Target: ABM domain-containing protein from Hymenobacter.

Target sequence: MPTSDKVAERHLLVTVQSQPAHRARVQEILLELVGLVRAEPGCIYYNIFQQAEAPDTFLIAAAWLDDEAIAAHPTPPQSRLVEQLLPLLTAPMQVLPIRRVSENPA

Starting binder: SEEYASALEKLLIRAAHLLFMSIFKPANTGRSRRHKDRVIARTESLINKIFALHQRVRNGEPITQQEIDDLAQELEELEAAAAQ

Co-folded model of the target and the binder:
């Protein structure tokens, strides 16, 4: 694992709002993305959460080592999965850039 | 039609990619920050328009090729602006 630089890291949260009838398919697509994104050399983490009180809402938490790593995302196979995902949503995906303020665990 | 839905989905992916790249583009001057913010806001607005037109197609509402072409043109203009 390459050593990350806290200031260079690019973190984000994404909200994905599924149509109720398509929740299972949305989750399936997001889980396929996990395998592909985590294989990127610059991916630090890529995790999918389902909102506990609103199960049609998923959250993606992800980070890349630096600007170059995040600029290589998404790859063509990932874009094809996103194309399948978009018609199943009630709203466009919302992207929130964030920064890590805590230190990494030892 | 299915062809219109597919065209709008491809536009939506391109616009989402532009927004994603614009959010993470470095901007260290007031001018470059205002330019970045303008591109982000316009791209978010465009994404909403594309999404709305796509929903009309999925609901069986009539749309025209011109409506799609107008959105595609706006996206090309934003892609060019973002490259500056």
């Amino acid at each position: 694992m390459p050593t990350s630089d806290k200031v260079a890291e690019r973190h984000l949260l994404v909200t994905v709002q599924s149509q109720p009838a398509h929740r299972a398919r949305v989750q399936e697509i997001l889980l396929e993305l996990v395998g592909l994104v985590r294989a990127e050399p610059g991916c630090i983490y890529y995790n999918i959460f389902q909102q506990a009180e609103a199960p049609d809402t998923f959250l993606i938490a992800a980070a890349w080592l630096d600007d170059e790593a995040i600029a290589a995302h998404p790859t063509p196979p990932q874009s094809r999965l996103v194309e399948q995902l978009l018609p199943l949503l009630t709203a466009p995906m919302q992207v929130l850039p964030i920064r890590r303020v805590s230190e990494n665990p030892a | 039609s299915e062809e219109y839905a597919s065209a709008l989905e491809k536009l939506l992916i391109r616009a989402a990619h532009l927004l994603f790249m614009s959010i993470f583009k470095p901007a260290n001057t007031g001018r470059s920050r205002r330019h970045k913010d303008r591109v982000i806001a316009r791209t978010e607005s465009l994404i909403n328009k594309i999404f709305a037109l796509h929903q009309r197609v999925r609901n069986g509402e009539p749309i025209t090729q011109q409506e799609i072409d107008d959105l595609a043109q706006e996206l090309e203009e934003l892609e060019a602006a973002a490259a500056q």

All structures and binding outcomes here are computed predictions, not laboratory measurements.

The first variant, p.Phe51Val, is predicted to impair binding severely. Phe51, on the binder's second helix, lies against the target loop residues Thr90, Ala91 and Pro92. Valine gives no reliable model of the complex, so its contacts cannot be compared, but the short side chain probably covers too little of this loop.

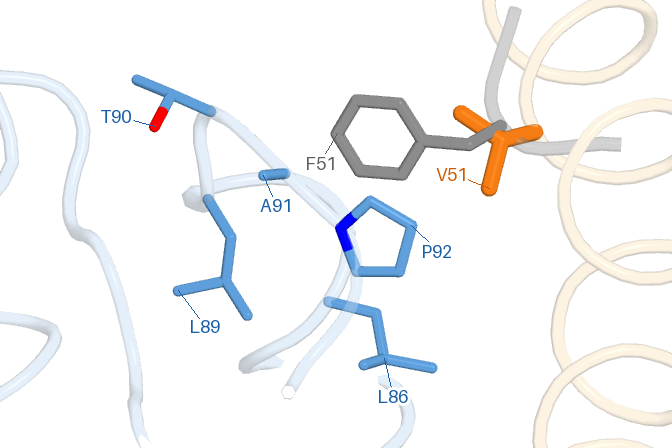
The p.Phe51Val site near target Thr90, Ala91 and Pro92, with the old side chain in gray, the new one in orange and target residues in blue. These views use one predicted model apiece and draw its polar contacts as dashes; the description keeps to bonds found in a majority of the models.

With p.Gln55Leu, predicted binding is essentially unchanged. Gln55, on the second helix, only grazes target Leu89, and leucine finds no lasting contact, although binder Phe51 now reaches Leu89. The starting sequence remains the working design.

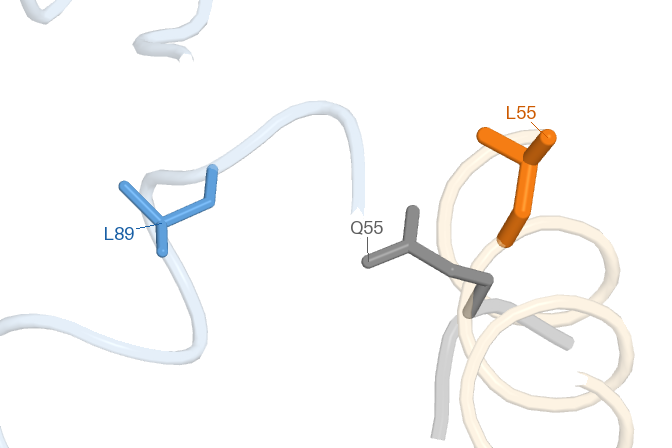
Substitution p.Gln55Leu beside target Leu89.

Variant p.Phe51Asn ranks far worse and is dropped. Again the complex cannot be modelled with confidence. A small, polar amide is presumably a poor replacement for the broad nonpolar ring that meets target Thr90, Ala91 and Pro92.

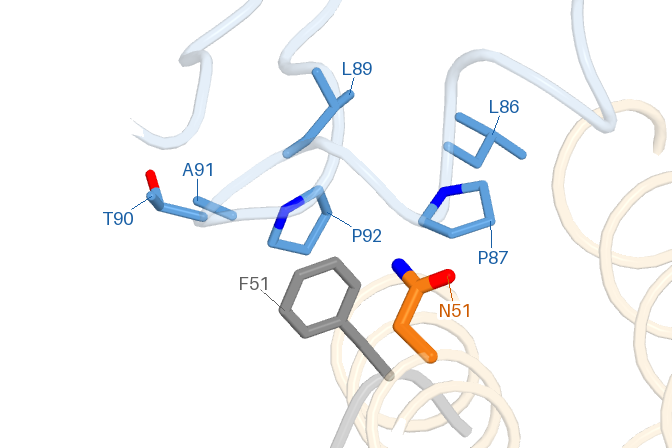
Substitution p.Phe51Asn with the target loop from Leu89 to Pro92.

Substitution p.Leu12Tyr is predicted to improve binding. On the first helix, the binder's Leu12 touches target Leu86. Tyrosine keeps that contact, extends to target Met93 and forms a hydrogen bond with its backbone. The likely advantage is a ring that preserves nonpolar packing while carrying a hydroxyl to a polar partner. This variant becomes the working design.

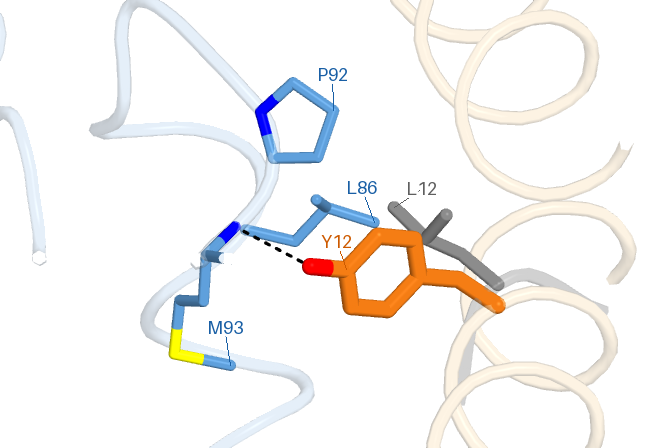
Substitution p.Leu12Tyr among target Leu86, Pro92 and Met93.

For p.Tyr12Gly + p.Phe20Leu + p.Phe24Leu, all on the first helix, predicted binding is reduced. Glycine gives up the tyrosine's packing and hydrogen bond. Binder Leu20 retains target Leu12 and Ile70 but loses Trp64 and His73, while binder Leu24 retains target Arg10 and Ile70 but loses Leu12 and Pro97. Thinner packing probably explains the decline, though no single substitution can be blamed. None is kept.

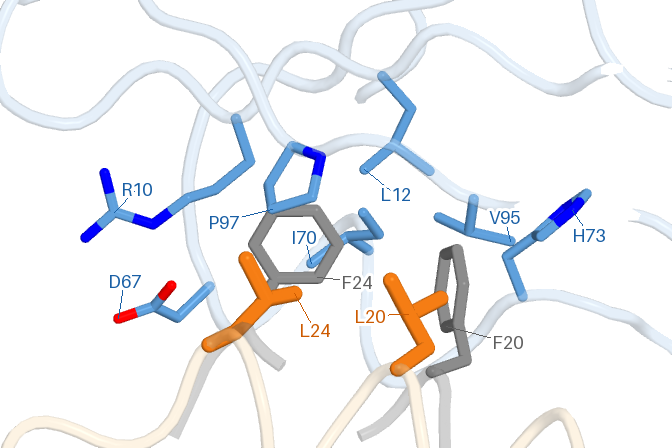
Substitutions p.Phe20Leu + p.Phe24Leu with target Arg10, Leu12, Ile70, His73 and Pro97.

The combination p.His17Met + p.Phe24Asp + p.His54Met ranks far worse than the working design. Binder Met17 still meets target Pro74, and binder Met54 holds target Leu86 but loses Pro87. Aspartate at position 24 forms a salt bridge with target Arg10, yet gives up target Leu12 and Pro97 and sits near the negatively charged Asp67. Lost packing and repulsion may outweigh the salt bridge, although the methionines could also contribute.

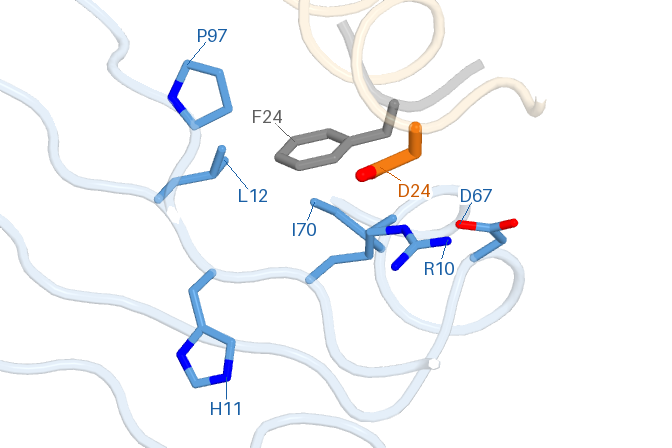
Substitution p.Phe24Asp among target Arg10, Leu12, Asp67, Ile70 and Pro97.

With p.Phe51His, predicted binding is sharply reduced. Histidine hydrogen-bonds to the backbone of target Thr90 and still touches Ala91 and Pro92, but loses the phenylalanine's contacts with target Leu86 and Leu89. A hydrogen bond apparently cannot make up for a smaller, more polar ring here, and Phe51 stays.

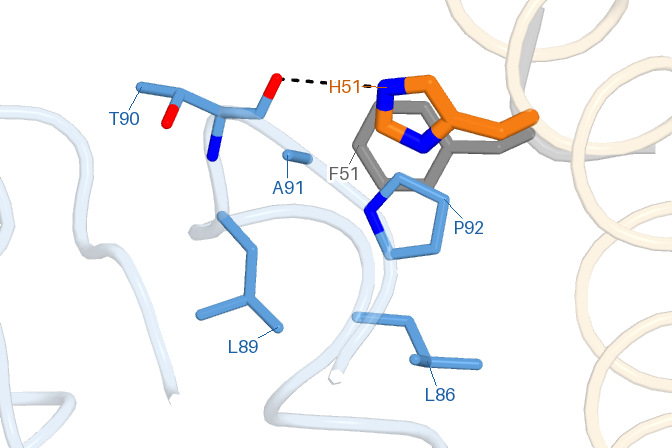
Substitution p.Phe51His with target Leu86, Leu89, Thr90 and Pro92.

Variant p.Asn48Gln + p.Phe51Val + p.Arg58Met, on the second helix, is predicted to impair binding greatly. Either amide at position 48 only brushes target Pro92, and methionine loses the contact of binder Arg58 with target Pro87. Of the phenylalanine's target partners, valine keeps only Pro92. It is the likeliest cause, since p.Phe51Val alone also ranks far worse.

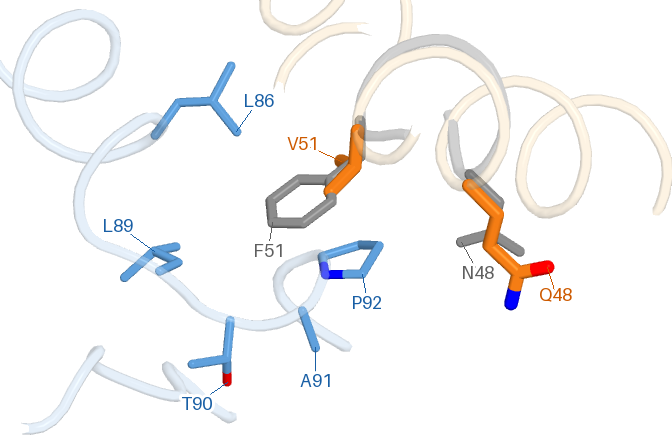
Substitutions p.Asn48Gln + p.Phe51Val facing target Leu89 through Pro92.

Substitution p.Arg58Trp ranks about the same and is not carried forward. Both side chains rest on target Pro87, and the bulky ring finds no additional partner.

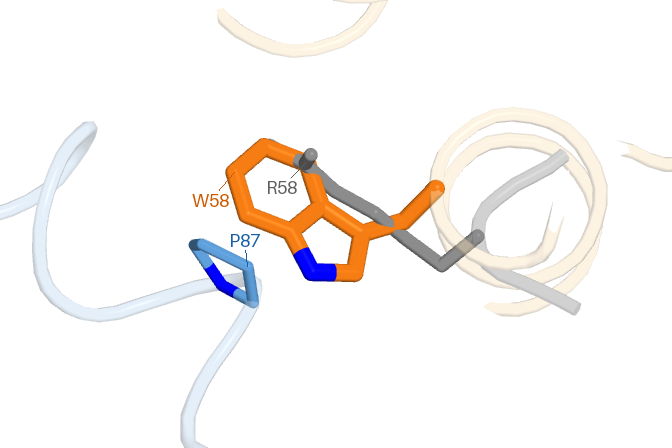
Substitution p.Arg58Trp beside target Pro87.

With p.Glu9Arg + p.Ile23Leu + p.Arg58Leu, predicted binding is improved. Glu9, on the binder's first helix, touches target Leu86; arginine keeps that contact and adds packing and a salt bridge with target Glu83. Binder Leu23 meets target Val95 and Pro97, and binder Leu58 meets target Pro87, just as their predecessors do. Binder Tyr12 also gains target Pro92. Reversing the charge near an acidic residue is a plausible explanation, but this variant does not isolate it. All three substitutions enter the working design.

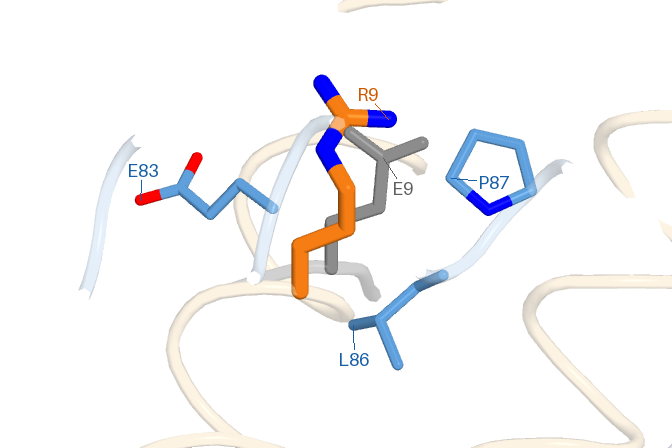
Substitution p.Glu9Arg with target Glu83, Leu86 and Pro87.

Variant p.Phe51Trp leaves predicted binding about level. Tryptophan covers the same target stretch, Leu89 to Pro92, which supports the idea that this loop suits a large aromatic face. Elsewhere, binder Arg9 gains a hydrogen bond to the backbone of target Glu83, while binder Phe20 and Ile47 lose target Ile70 and Pro92, respectively. The working design keeps phenylalanine.

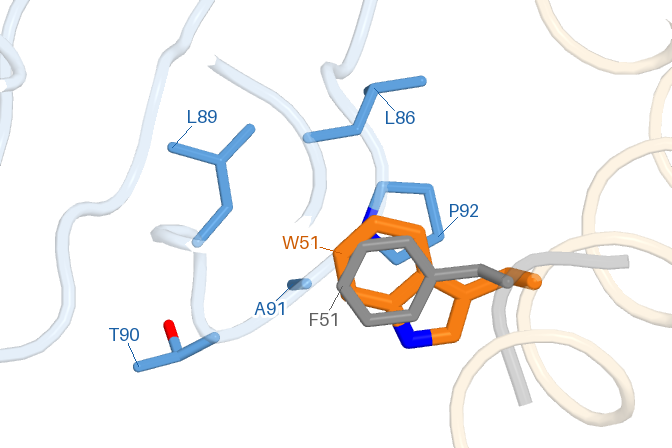
Substitution p.Phe51Trp against target Leu89 through Pro92.

For p.Tyr12Asn + p.Asn48Ser + p.Phe51Met, predicted binding is greatly reduced. Binder Asn12 touches target Leu86 but loses Pro92 and the hydrogen bond to Met93. Binder Ser48 remains marginal, and Met51 loses target Thr90. The salt bridge from binder Lys10 to target Glu83 also disappears. Removing both aromatic rings probably loosens the fit along the loop, though their shares cannot be separated. The variant is set aside.

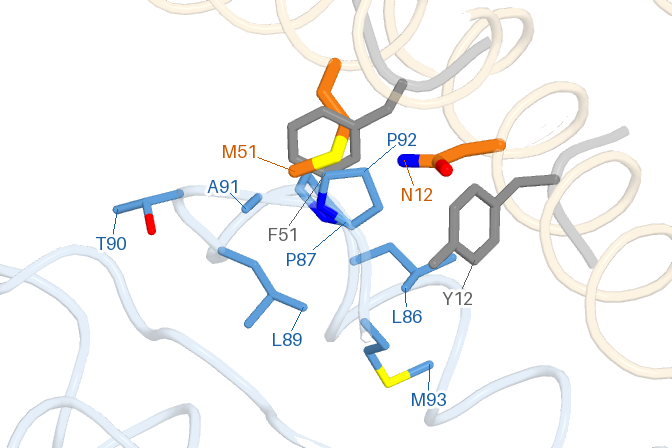
Substitutions p.Tyr12Asn + p.Phe51Met with target Leu86, Thr90, Pro92 and Met93.

Substitution p.Phe20Ile ranks better and joins the working design. Phenylalanine contacts target Leu12, Ile70, His73 and Val95, whereas isoleucine keeps only Leu12 and Ile70, so the contacts do not explain the gain. Leucine reaches the same target residues in an earlier, lower-ranking variant, but its accompanying substitutions prevent a direct comparison.

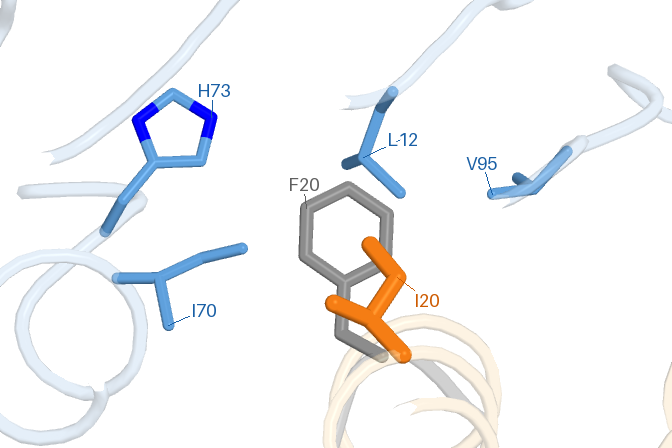
Substitution p.Phe20Ile among target Leu12, Ile70, His73 and Val95.

With p.Leu58Ile, predicted binding is effectively unchanged. Both isomers offer a similar nonpolar surface to target Pro87, and leucine is retained.

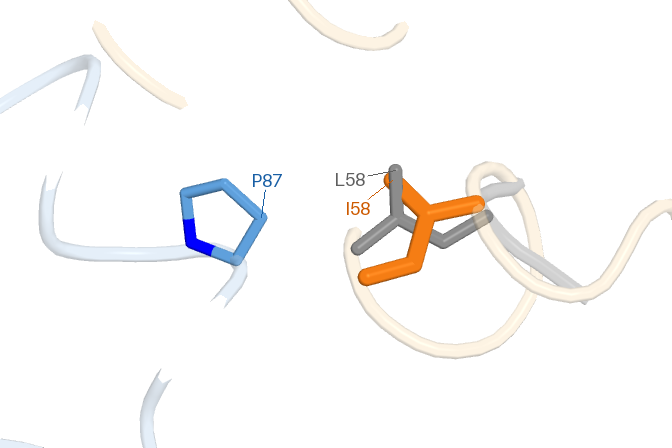
Substitution p.Leu58Ile next to target Pro87.

Variant p.Ile13Leu ranks on a par with the working design. Ile13, on the binder's first helix, sits against Ser79 and Val82 of a target helix. Leucine keeps both and adds target Glu83 without evident benefit, so isoleucine stays.

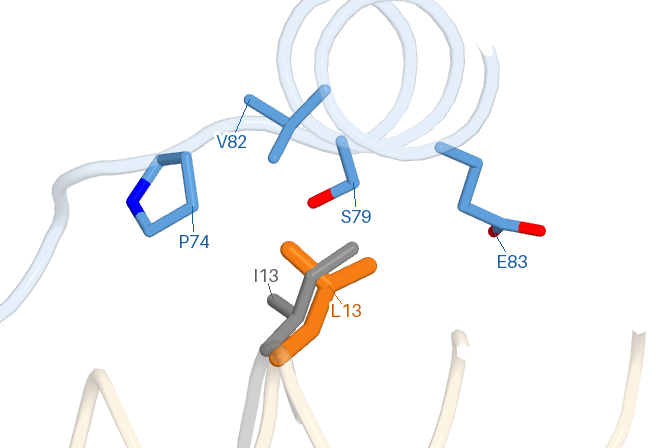
Substitution p.Ile13Leu with target Ser79, Val82 and Glu83.

Substitution p.Arg9His is predicted to impair binding. Histidine touches target Val82 and Glu83 and hydrogen-bonds to the backbone of Ser79, but loses target Leu86 and the salt bridge to Glu83. Binder Lys10 loses its own bridge to Glu83 as well. Being shorter and mostly uncharged, histidine probably complements this acidic site less well, and arginine is kept.

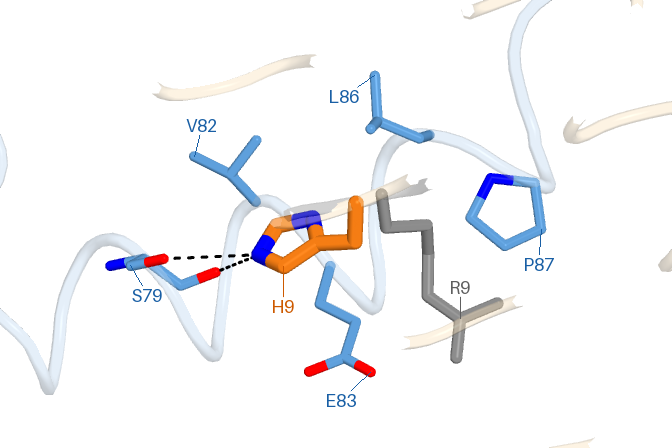
Substitution p.Arg9His among target Ser79, Val82, Glu83 and Leu86.

The best design overall carries p.Glu9Arg + p.Leu12Tyr + p.Phe20Ile + p.Ile23Leu + p.Arg58Leu. It ranks far better than the start, and its interface is modelled with confidence.

Final binder: SEEYASALRKLYIRAAHLLIMSLFKPANTGRSRRHKDRVIARTESLINKIFALHQRVLNGEPITQQEIDDLAQELEELEAAAAQ

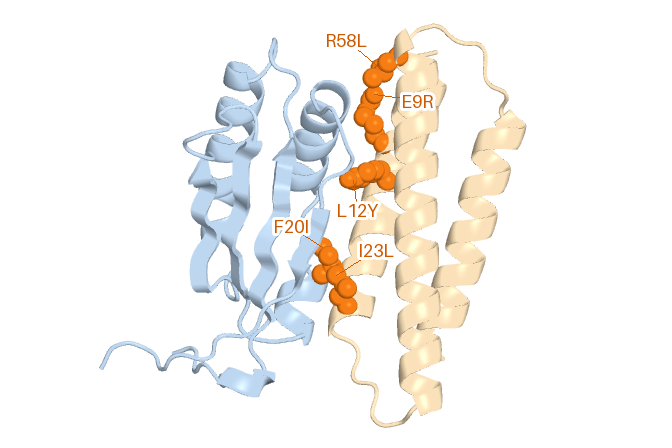
The final complex, with the target in pale blue, the binder in pale orange and side chains that differ from the start as orange spheres.

Against this target, the predictions favor aromatic packing along its Leu89 to Met93 loop. Binder position 51 does best with phenylalanine or tryptophan, and position 12 with a tyrosine that reaches the backbone of target Met93. Positive charge suits target Glu83, which pairs with binder Arg9 and Lys10.

The target surface formed by Leu12, Ile70, Val95 and Pro97 is met by nonpolar binder residues: isoleucine in preference to phenylalanine at 20, leucine or isoleucine at 23, and phenylalanine at 24, although the last two positions are varied only in combinations. Binder positions 13, 55 and 58 tolerate the single substitutions tried.

The predictions argue against small or polar residues at 51 and histidine at 9 and, less directly, against shrinking Tyr12 or Phe24 or placing an acid near target Asp67. In these models, a new polar bond accompanies improvement where the side chain also preserves its existing packing.